Engineer: The target is an N-acetyltransferase from a Rhodospirillaceae bacterium: MDDTTIRVINDDTVVIANDNTTIGYATFEKASGTLSYIFVNPAFRRRGYGARLLAASEKEAKKPLKPAEPISPLGRKFFSIIAKV

The starting nanobody, numbered sequentially like the target, is: QVQLQESGGGLVQAGGSLRLSCAASEHDSSTFYMGWFRQAPGKEREFVAAIDVRVGLPYYADSVKGRFTISRDNAKRTQYLQMSSLKPEDTAVYYCAALGSLILSRDPGDWDYWGQGTQVTVSS

The predicted pose of the binder on its target:
């Protein structure tokens, strides 16, 4: 069973975790419509958690989000993949 | 290097409350979790609680869920363990610790820095 939970913290952060550890999180700025940072623990990558973090962040911001500059190399790859969907 | 200092231990009656504090001497950007372990006489150290320092998400041992709350003040580099509904079985030396792994481990052998410990005694 998928025991993961998604939580919103301080209106600017979305966290995905299971009972044992943090899987990933994202930070965003509602006013500018930007995703400031996204992180997925390497042990959990390529399992859709990044897309889930983006979707939950956009739901909380109530608008599409664009990457803030500069972003990590993984963040650049992530947005490239999502943009092609 | 980073030094951890616990405080707040003491003697309390069963059903009572106690708040432990742990302050870090300086910031360590490679620390991802701060936590508490405890060791009762004749037993091994056991995991109590941890907090992800980046996002503030807490984790608890089953034996303390609903009774203990971990929190952190990042500006003070201090985490707290609020203990409520205390039982004699909670009597132990409580240790603050720091973990530099992205995956939370409940094995004390995986944790990098330790405080000196603070005694909590719960009388029946």
């Amino acid at each position: 069973m998928d025991d993961t939970t998604i939580r919103v913290i301080n209106d600017d952060t979305v966290v995905i975790a299971n009972d044992n550890t943090t899987i990933g999180y994202a930070t965003f700025e509602k006013a500018s419509g930007t995703l400031s940072y996204i992180f997925v623990n390497p042990a959990f990558r390529r399992r859709g958690y990044g897309a889930r973090l983006l979707a939950a962040s956009e739901k909380e911001a109530k608008k599409p989000l664009k990457p803030a500059e500069p972003i990590s190399p993984l963040g650049r790859k992530f947005f490239s993949i999502i943009a092609k969907v | 290097q980073v030094q951890l200092q616990e405080s707040g231990g003491g003697l309390v009656q069963a059903g009572g409350s106690l708040r432990l504090s742990c302050a870090a001497s300086e910031h360590d950007s490679s620390t991802f979790y701060m936590g508490w372990f405890r060791q009762a006489p004749g037993k091994e150290r056991e995991f109590v609680a941890a907090i992800d320092v980046r996002v503030g998400l807490p984790y608890y041992a089953d034996s303390v869920k609903g009774r203990f709350t971990i929190s952190r003040d990042n500006a003070k580099r201090t985490q707290y363990l609020q203990m409520s509904s205390l039982k004699p079985e909670d009597t132990a030396v409580y240790y603050c610790a720091a973990l530099g792994s992205l995956i939370l481990s409940r094995d004390p052998g995986d944790w990098d820095y330790w405080g000196q410990g603070t005694q909590v005694t719960v009388s029946s």

Analyst: All structures and outcomes here are computed predictions, not measurements.

Engineer: Does L104V, in the binder's CDR3, hurt binding?

Analyst: Yes, predicted binding falls sharply. Leu104 rests against the target's Thr21 and hydrogen-bonds to it through the binder's backbone. Valine yields no reliable pose, perhaps because branching so near the backbone disturbs that arrangement.

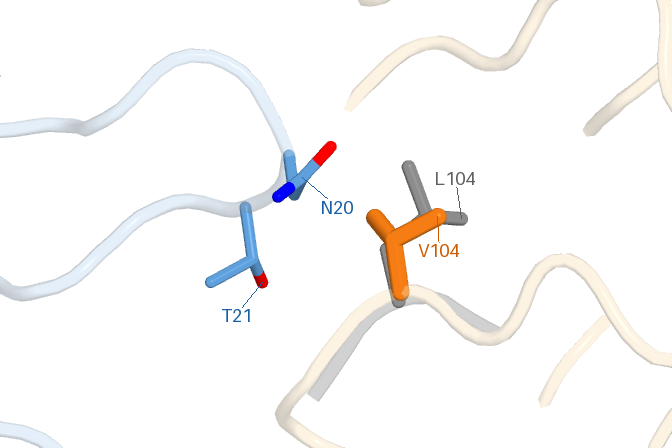
L104V beside target Asn20 and Thr21, with the old side chain gray, the new one orange and target residues blue. Only one of the repeated predictions is pictured each time, with dashes for its possible hydrogen bonds; the text goes by what most predictions agree on, which may be fewer bonds.

Engineer: If the starting design acquires I103T, next door, which way does binding move?

Analyst: Upward, most likely. Threonine keeps isoleucine's packing against the target's Thr21 and adds a hydrogen bond to its Asn41, so a similarly shaped but polar side chain seems to suit the spot. This mutant becomes the running best.

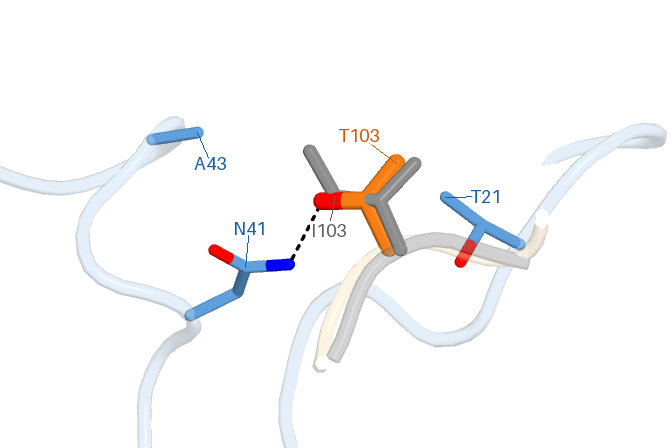
I103T with target Thr21, Asn41 and Ala43.

Engineer: Assume T103I and D107S are introduced in CDR3. Is binding predicted to drop?

Analyst: Yes, it is. Restoring isoleucine removes the bond to the target's Asn41, a plausible cause. Neither residue at 107 steadily touches the target, though that replacement's effect isn't isolated.

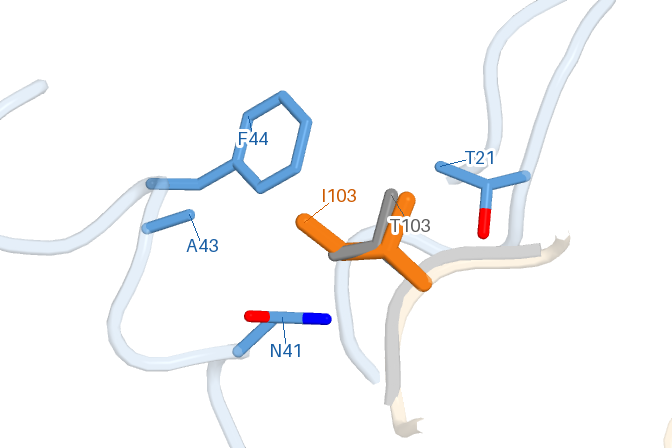
T103I with target Thr21, Asn41, Ala43 and Phe44.

Engineer: Does D52Y, in CDR2, weaken binding?

Analyst: Yes, severely, by prediction. The binder's Asp52 hydrogen-bonds to the target's Thr22, while the tyrosine mutant has no dependable pose. The ring may be too bulky there.

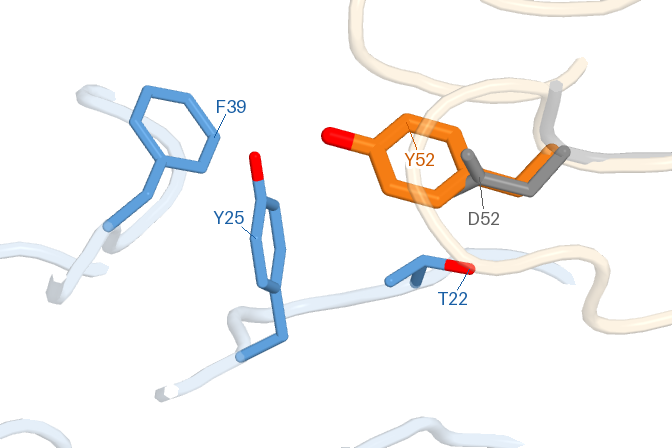
D52Y with target Thr22, Tyr25 and Phe39.

Engineer: Suppose the running best acquires Y33F in CDR1. Where does binding go?

Analyst: Downward, most likely. The binder's Tyr33 hydrogen-bonds to the target's Thr21 and Thr22, including the latter's backbone. Phenylalanine lacks the hydroxyl and only grazes both. We keep tyrosine.

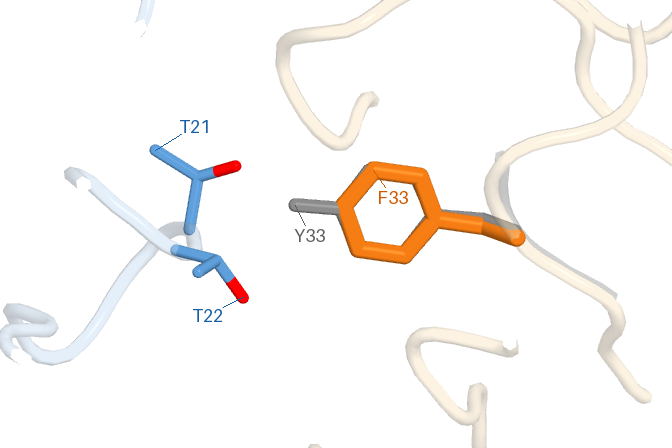
Y33F with target Thr21 and Thr22.

Engineer: With L102P and L104F together in CDR3, is binding predicted to drop?

Analyst: Yes, steeply, and no credible pose emerges. The binder's Leu102 lies against the target's Phe39 and Pro42 and makes a backbone hydrogen bond to Asn41. Proline restricts the backbone and lacks its amide hydrogen, while phenylalanine might crowd the target's Thr21. Either could be responsible.

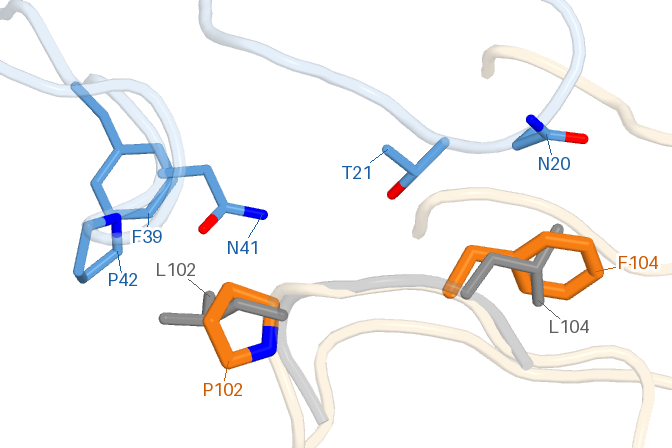
L102P and L104F with target Asn20, Thr21, Phe39, Asn41 and Pro42.

Engineer: Does L104N hurt binding?

Analyst: No, it's predicted to help. Asparagine keeps leucine's contacts with the target's Thr21 and adds hydrogen bonds to Asn20, suggesting that an amide suits this polar loop. Elsewhere, the binder's Tyr59 reaches Ala17 and its Arg106 gains a bond to Asn20, though Tyr33 loses one to Thr22. This is the new running best.

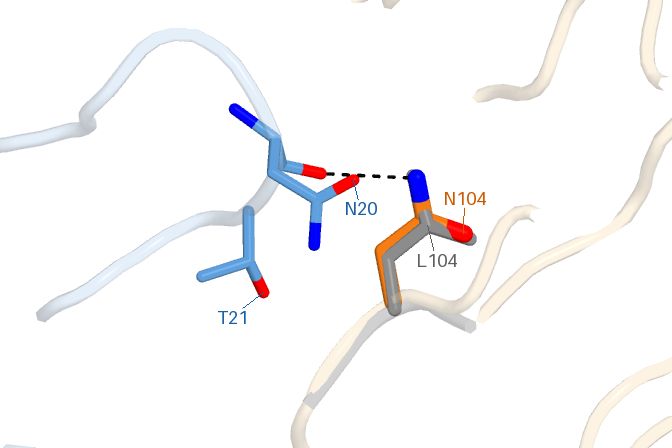
L104N with target Asn20 and Thr21.

Engineer: If we add R54F and V55T in CDR2, which way does binding move?

Analyst: Far downward, most likely. Position 54 still leans on the target's Tyr25, and 55 on Val15 and Tyr25. The binder's Tyr59 loses touch with Ala17, but the contacts explain little of so large a fall, and neither replacement can be singled out.

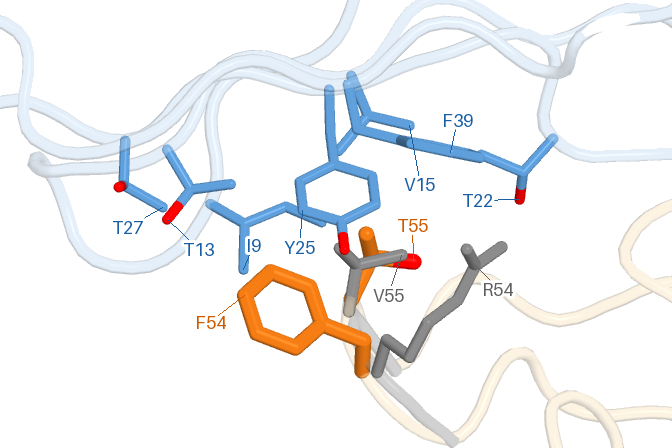
R54F and V55T near target Thr13, Val15 and Tyr25.

Engineer: Assume T103S and N104L go in together. Is binding predicted to drop?

Analyst: Yes, it declines. Serine keeps the bond to the target's Asn41 but, lacking threonine's methyl, stops packing against Thr21. Leucine touches the target's Asn20 without hydrogen-bonding to it. Since leucine already trails asparagine here, serine's share is unclear.

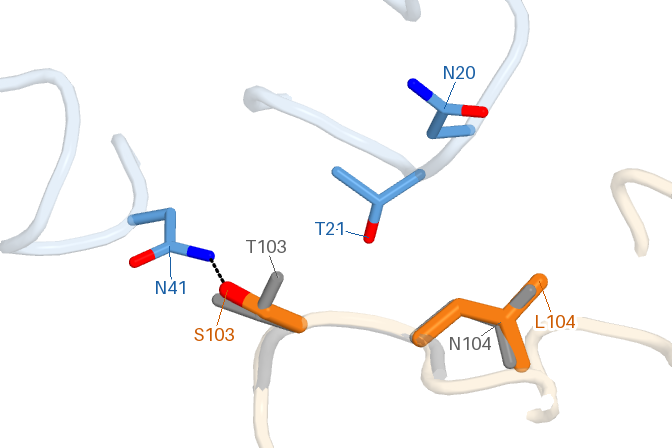
T103S and N104L with target Asn20, Thr21 and Asn41.

Engineer: Do L57Y in CDR2 and G100R in CDR3 hurt binding?

Analyst: No, the prediction improves, and both are carried forward. Leu57 only brushes the target, whereas tyrosine spreads across its strand residues Arg7, Ile9, Val15 and Ala17. The binder's Tyr33 also regains its bond to Thr22. Position 100 makes no steady contact before or after. The ring's coverage is a plausible explanation, but the pair's effects aren't separated.

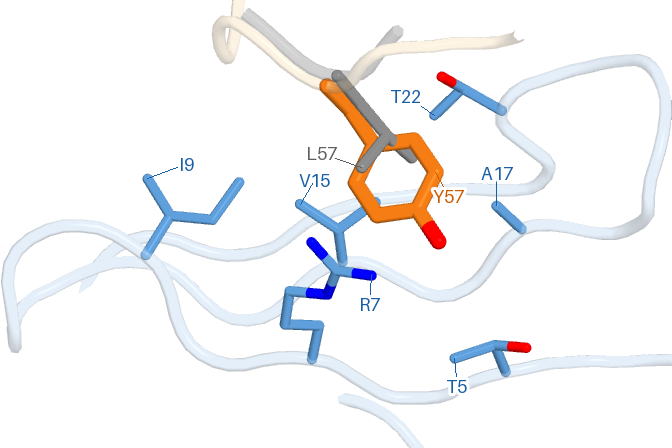
L57Y with target Arg7, Ile9, Val15 and Ala17.

Engineer: If the running best acquires D52T, where does binding go?

Analyst: Sharply downward, most likely. Threonine still hydrogen-bonds to the target's Thr22 and also packs against it. Yet the binder's Tyr33 loses a bond to Thr22, Arg106 loses one to Asn20, and Tyr59 leaves Ala17, with only a new touch from Arg54 on Tyr37 in return. Aspartate's shape or charge may organize the surrounding network.

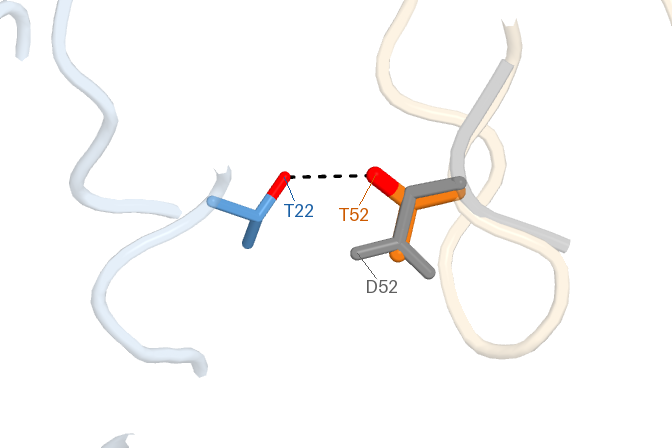
D52T with target Thr22.

Engineer: Assume N104K is introduced. Is binding predicted to drop?

Analyst: Yes, heavily. Asparagine's hold on the target's Asn20 and Thr21 gives way to no trustworthy pose. Leucine and asparagine both branch one carbon further out than valine, while lysine is long and unbranched, so shape may matter as well as polarity.

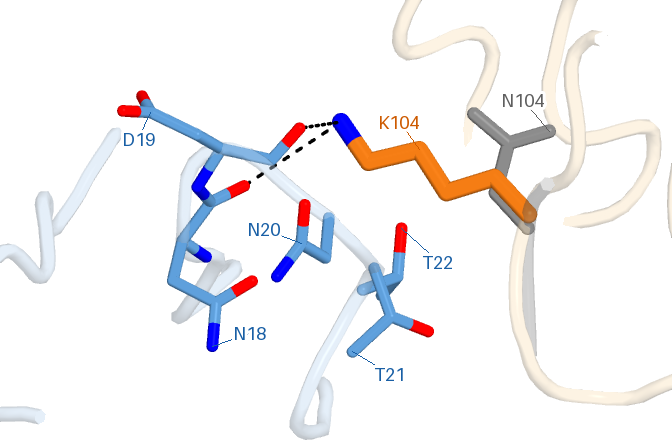
N104K beside the target loop from Asn18 to Thr22.

Engineer: Does L102H hurt binding?

Analyst: No, predicted binding is essentially unchanged. Histidine preserves the packing on the target's Phe39 and Pro42 and the backbone bond to Asn41, so this site appears to tolerate some variety. Leucine stays.

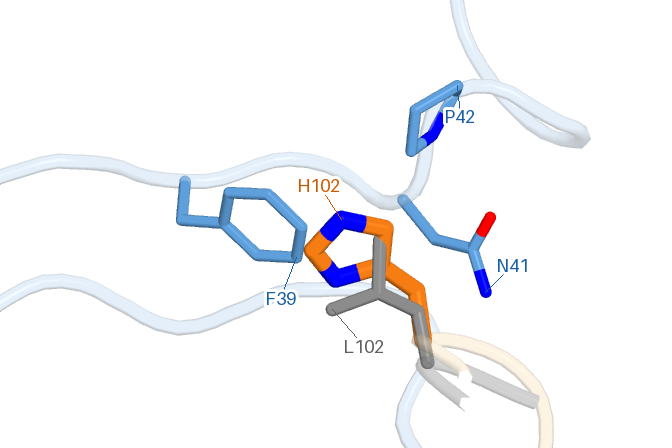
L102H with target Phe39, Asn41 and Pro42.

Engineer: If the running best takes Y57F, which way does binding move?

Analyst: Probably nowhere. Phenylalanine loses the target's Ile9 but still covers Arg7, Val15 and Ala17, suggesting that the hydroxyl adds little here. We retain tyrosine.

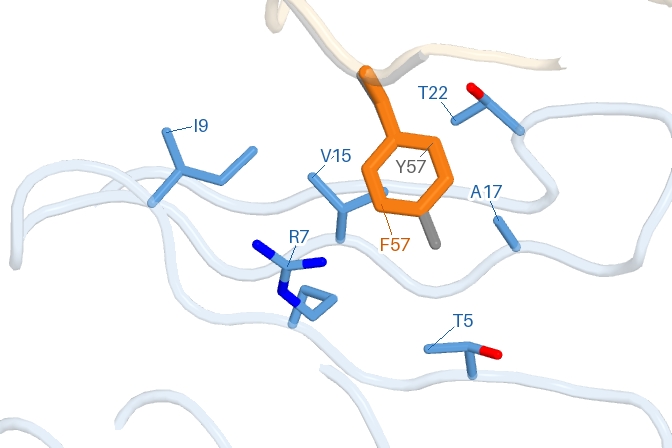
Y57F with target Arg7, Ile9, Val15 and Ala17.

Engineer: With V55Y in CDR2, is binding predicted to drop?

Analyst: Yes, greatly. Valine nestles against the target's Thr13, Val15 and Tyr25, while tyrosine touches only Thr13. The binder's Tyr33 also loses a bond to Thr22. The ring probably cannot fit where valine sits.

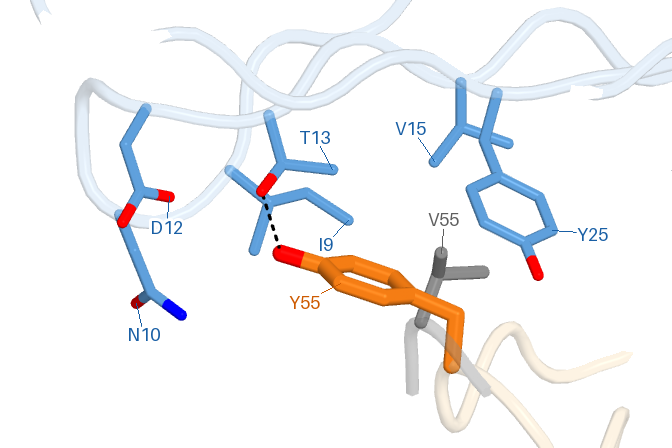
V55Y with target Thr13, Val15 and Tyr25.

Engineer: Does Y59R, also in CDR2, hurt binding?

Analyst: Yes, the predicted loss is large. Tyr59 packs along the target's Ala17, Asp19, Asn20 and Thr21 and hydrogen-bonds to Thr21 and Thr22. Arginine bonds to the target's backbone from Asn18 to Thr21 but abandons Ala17 and Thr22. The binder's Tyr33 also loses bonds to both threonines, and Asn104 shifts its packing from Thr21 to Asn20. The new bonds apparently cannot repay that disruption.

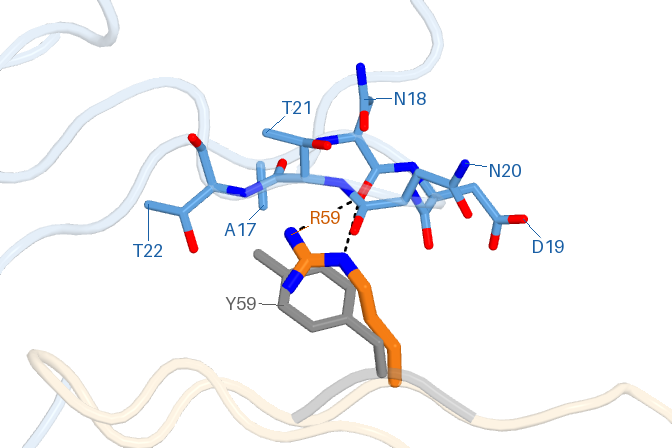
Y59R with target residues Ala17 through Thr22.

Engineer: Which design is best overall?

Analyst: The one carrying L57Y, G100R, I103T and L104N, predicted to bind far better than the start, with a confidently modelled interface: QVQLQESGGGLVQAGGSLRLSCAASEHDSSTFYMGWFRQAPGKEREFVAAIDVRVGYPYYADSVKGRFTISRDNAKRTQYLQMSSLKPEDTAVYYCAALRSLTNSRDPGDWDYWGQGTQVTVSS

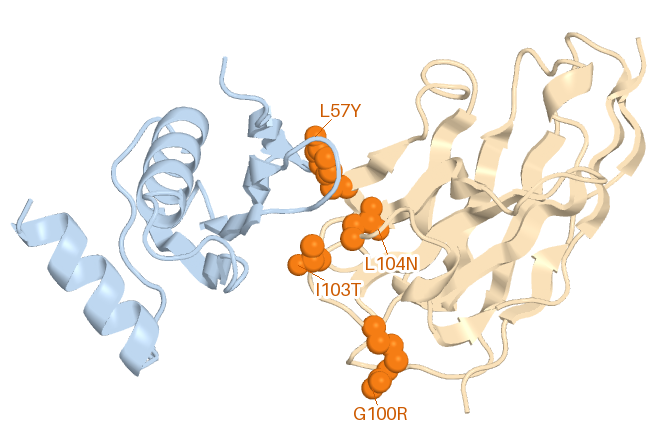
The final complex, with the target pale blue, the binder pale orange and side chains that differ from the start as orange spheres.

Engineer: What does this target want from a binder?

Analyst: The predictions favor a hydrogen-bond network around the target loop bearing Asn20, Thr21 and Thr22, supplied by the binder's Tyr33, Asp52, Tyr59 and Asn104, with support from Arg106. The binder's Thr103 bridges the target's Thr21 and Asn41, and either leucine or histidine at 102 covers Phe39 and Pro42.

Against the target's strands, they favor a compact valine at binder position 55, beside Arg54, and probably an aromatic ring at 57. The contribution of the binder's Arg100 is unresolved.

They argue against removing the hydroxyl at 33, tyrosine at 52 or 55, threonine at 52, arginine at 59, and valine or lysine at 104. The pairs R54F with V55T and L102P with L104F also fare poorly. New polar contacts look most useful when they leave the neighboring network largely intact.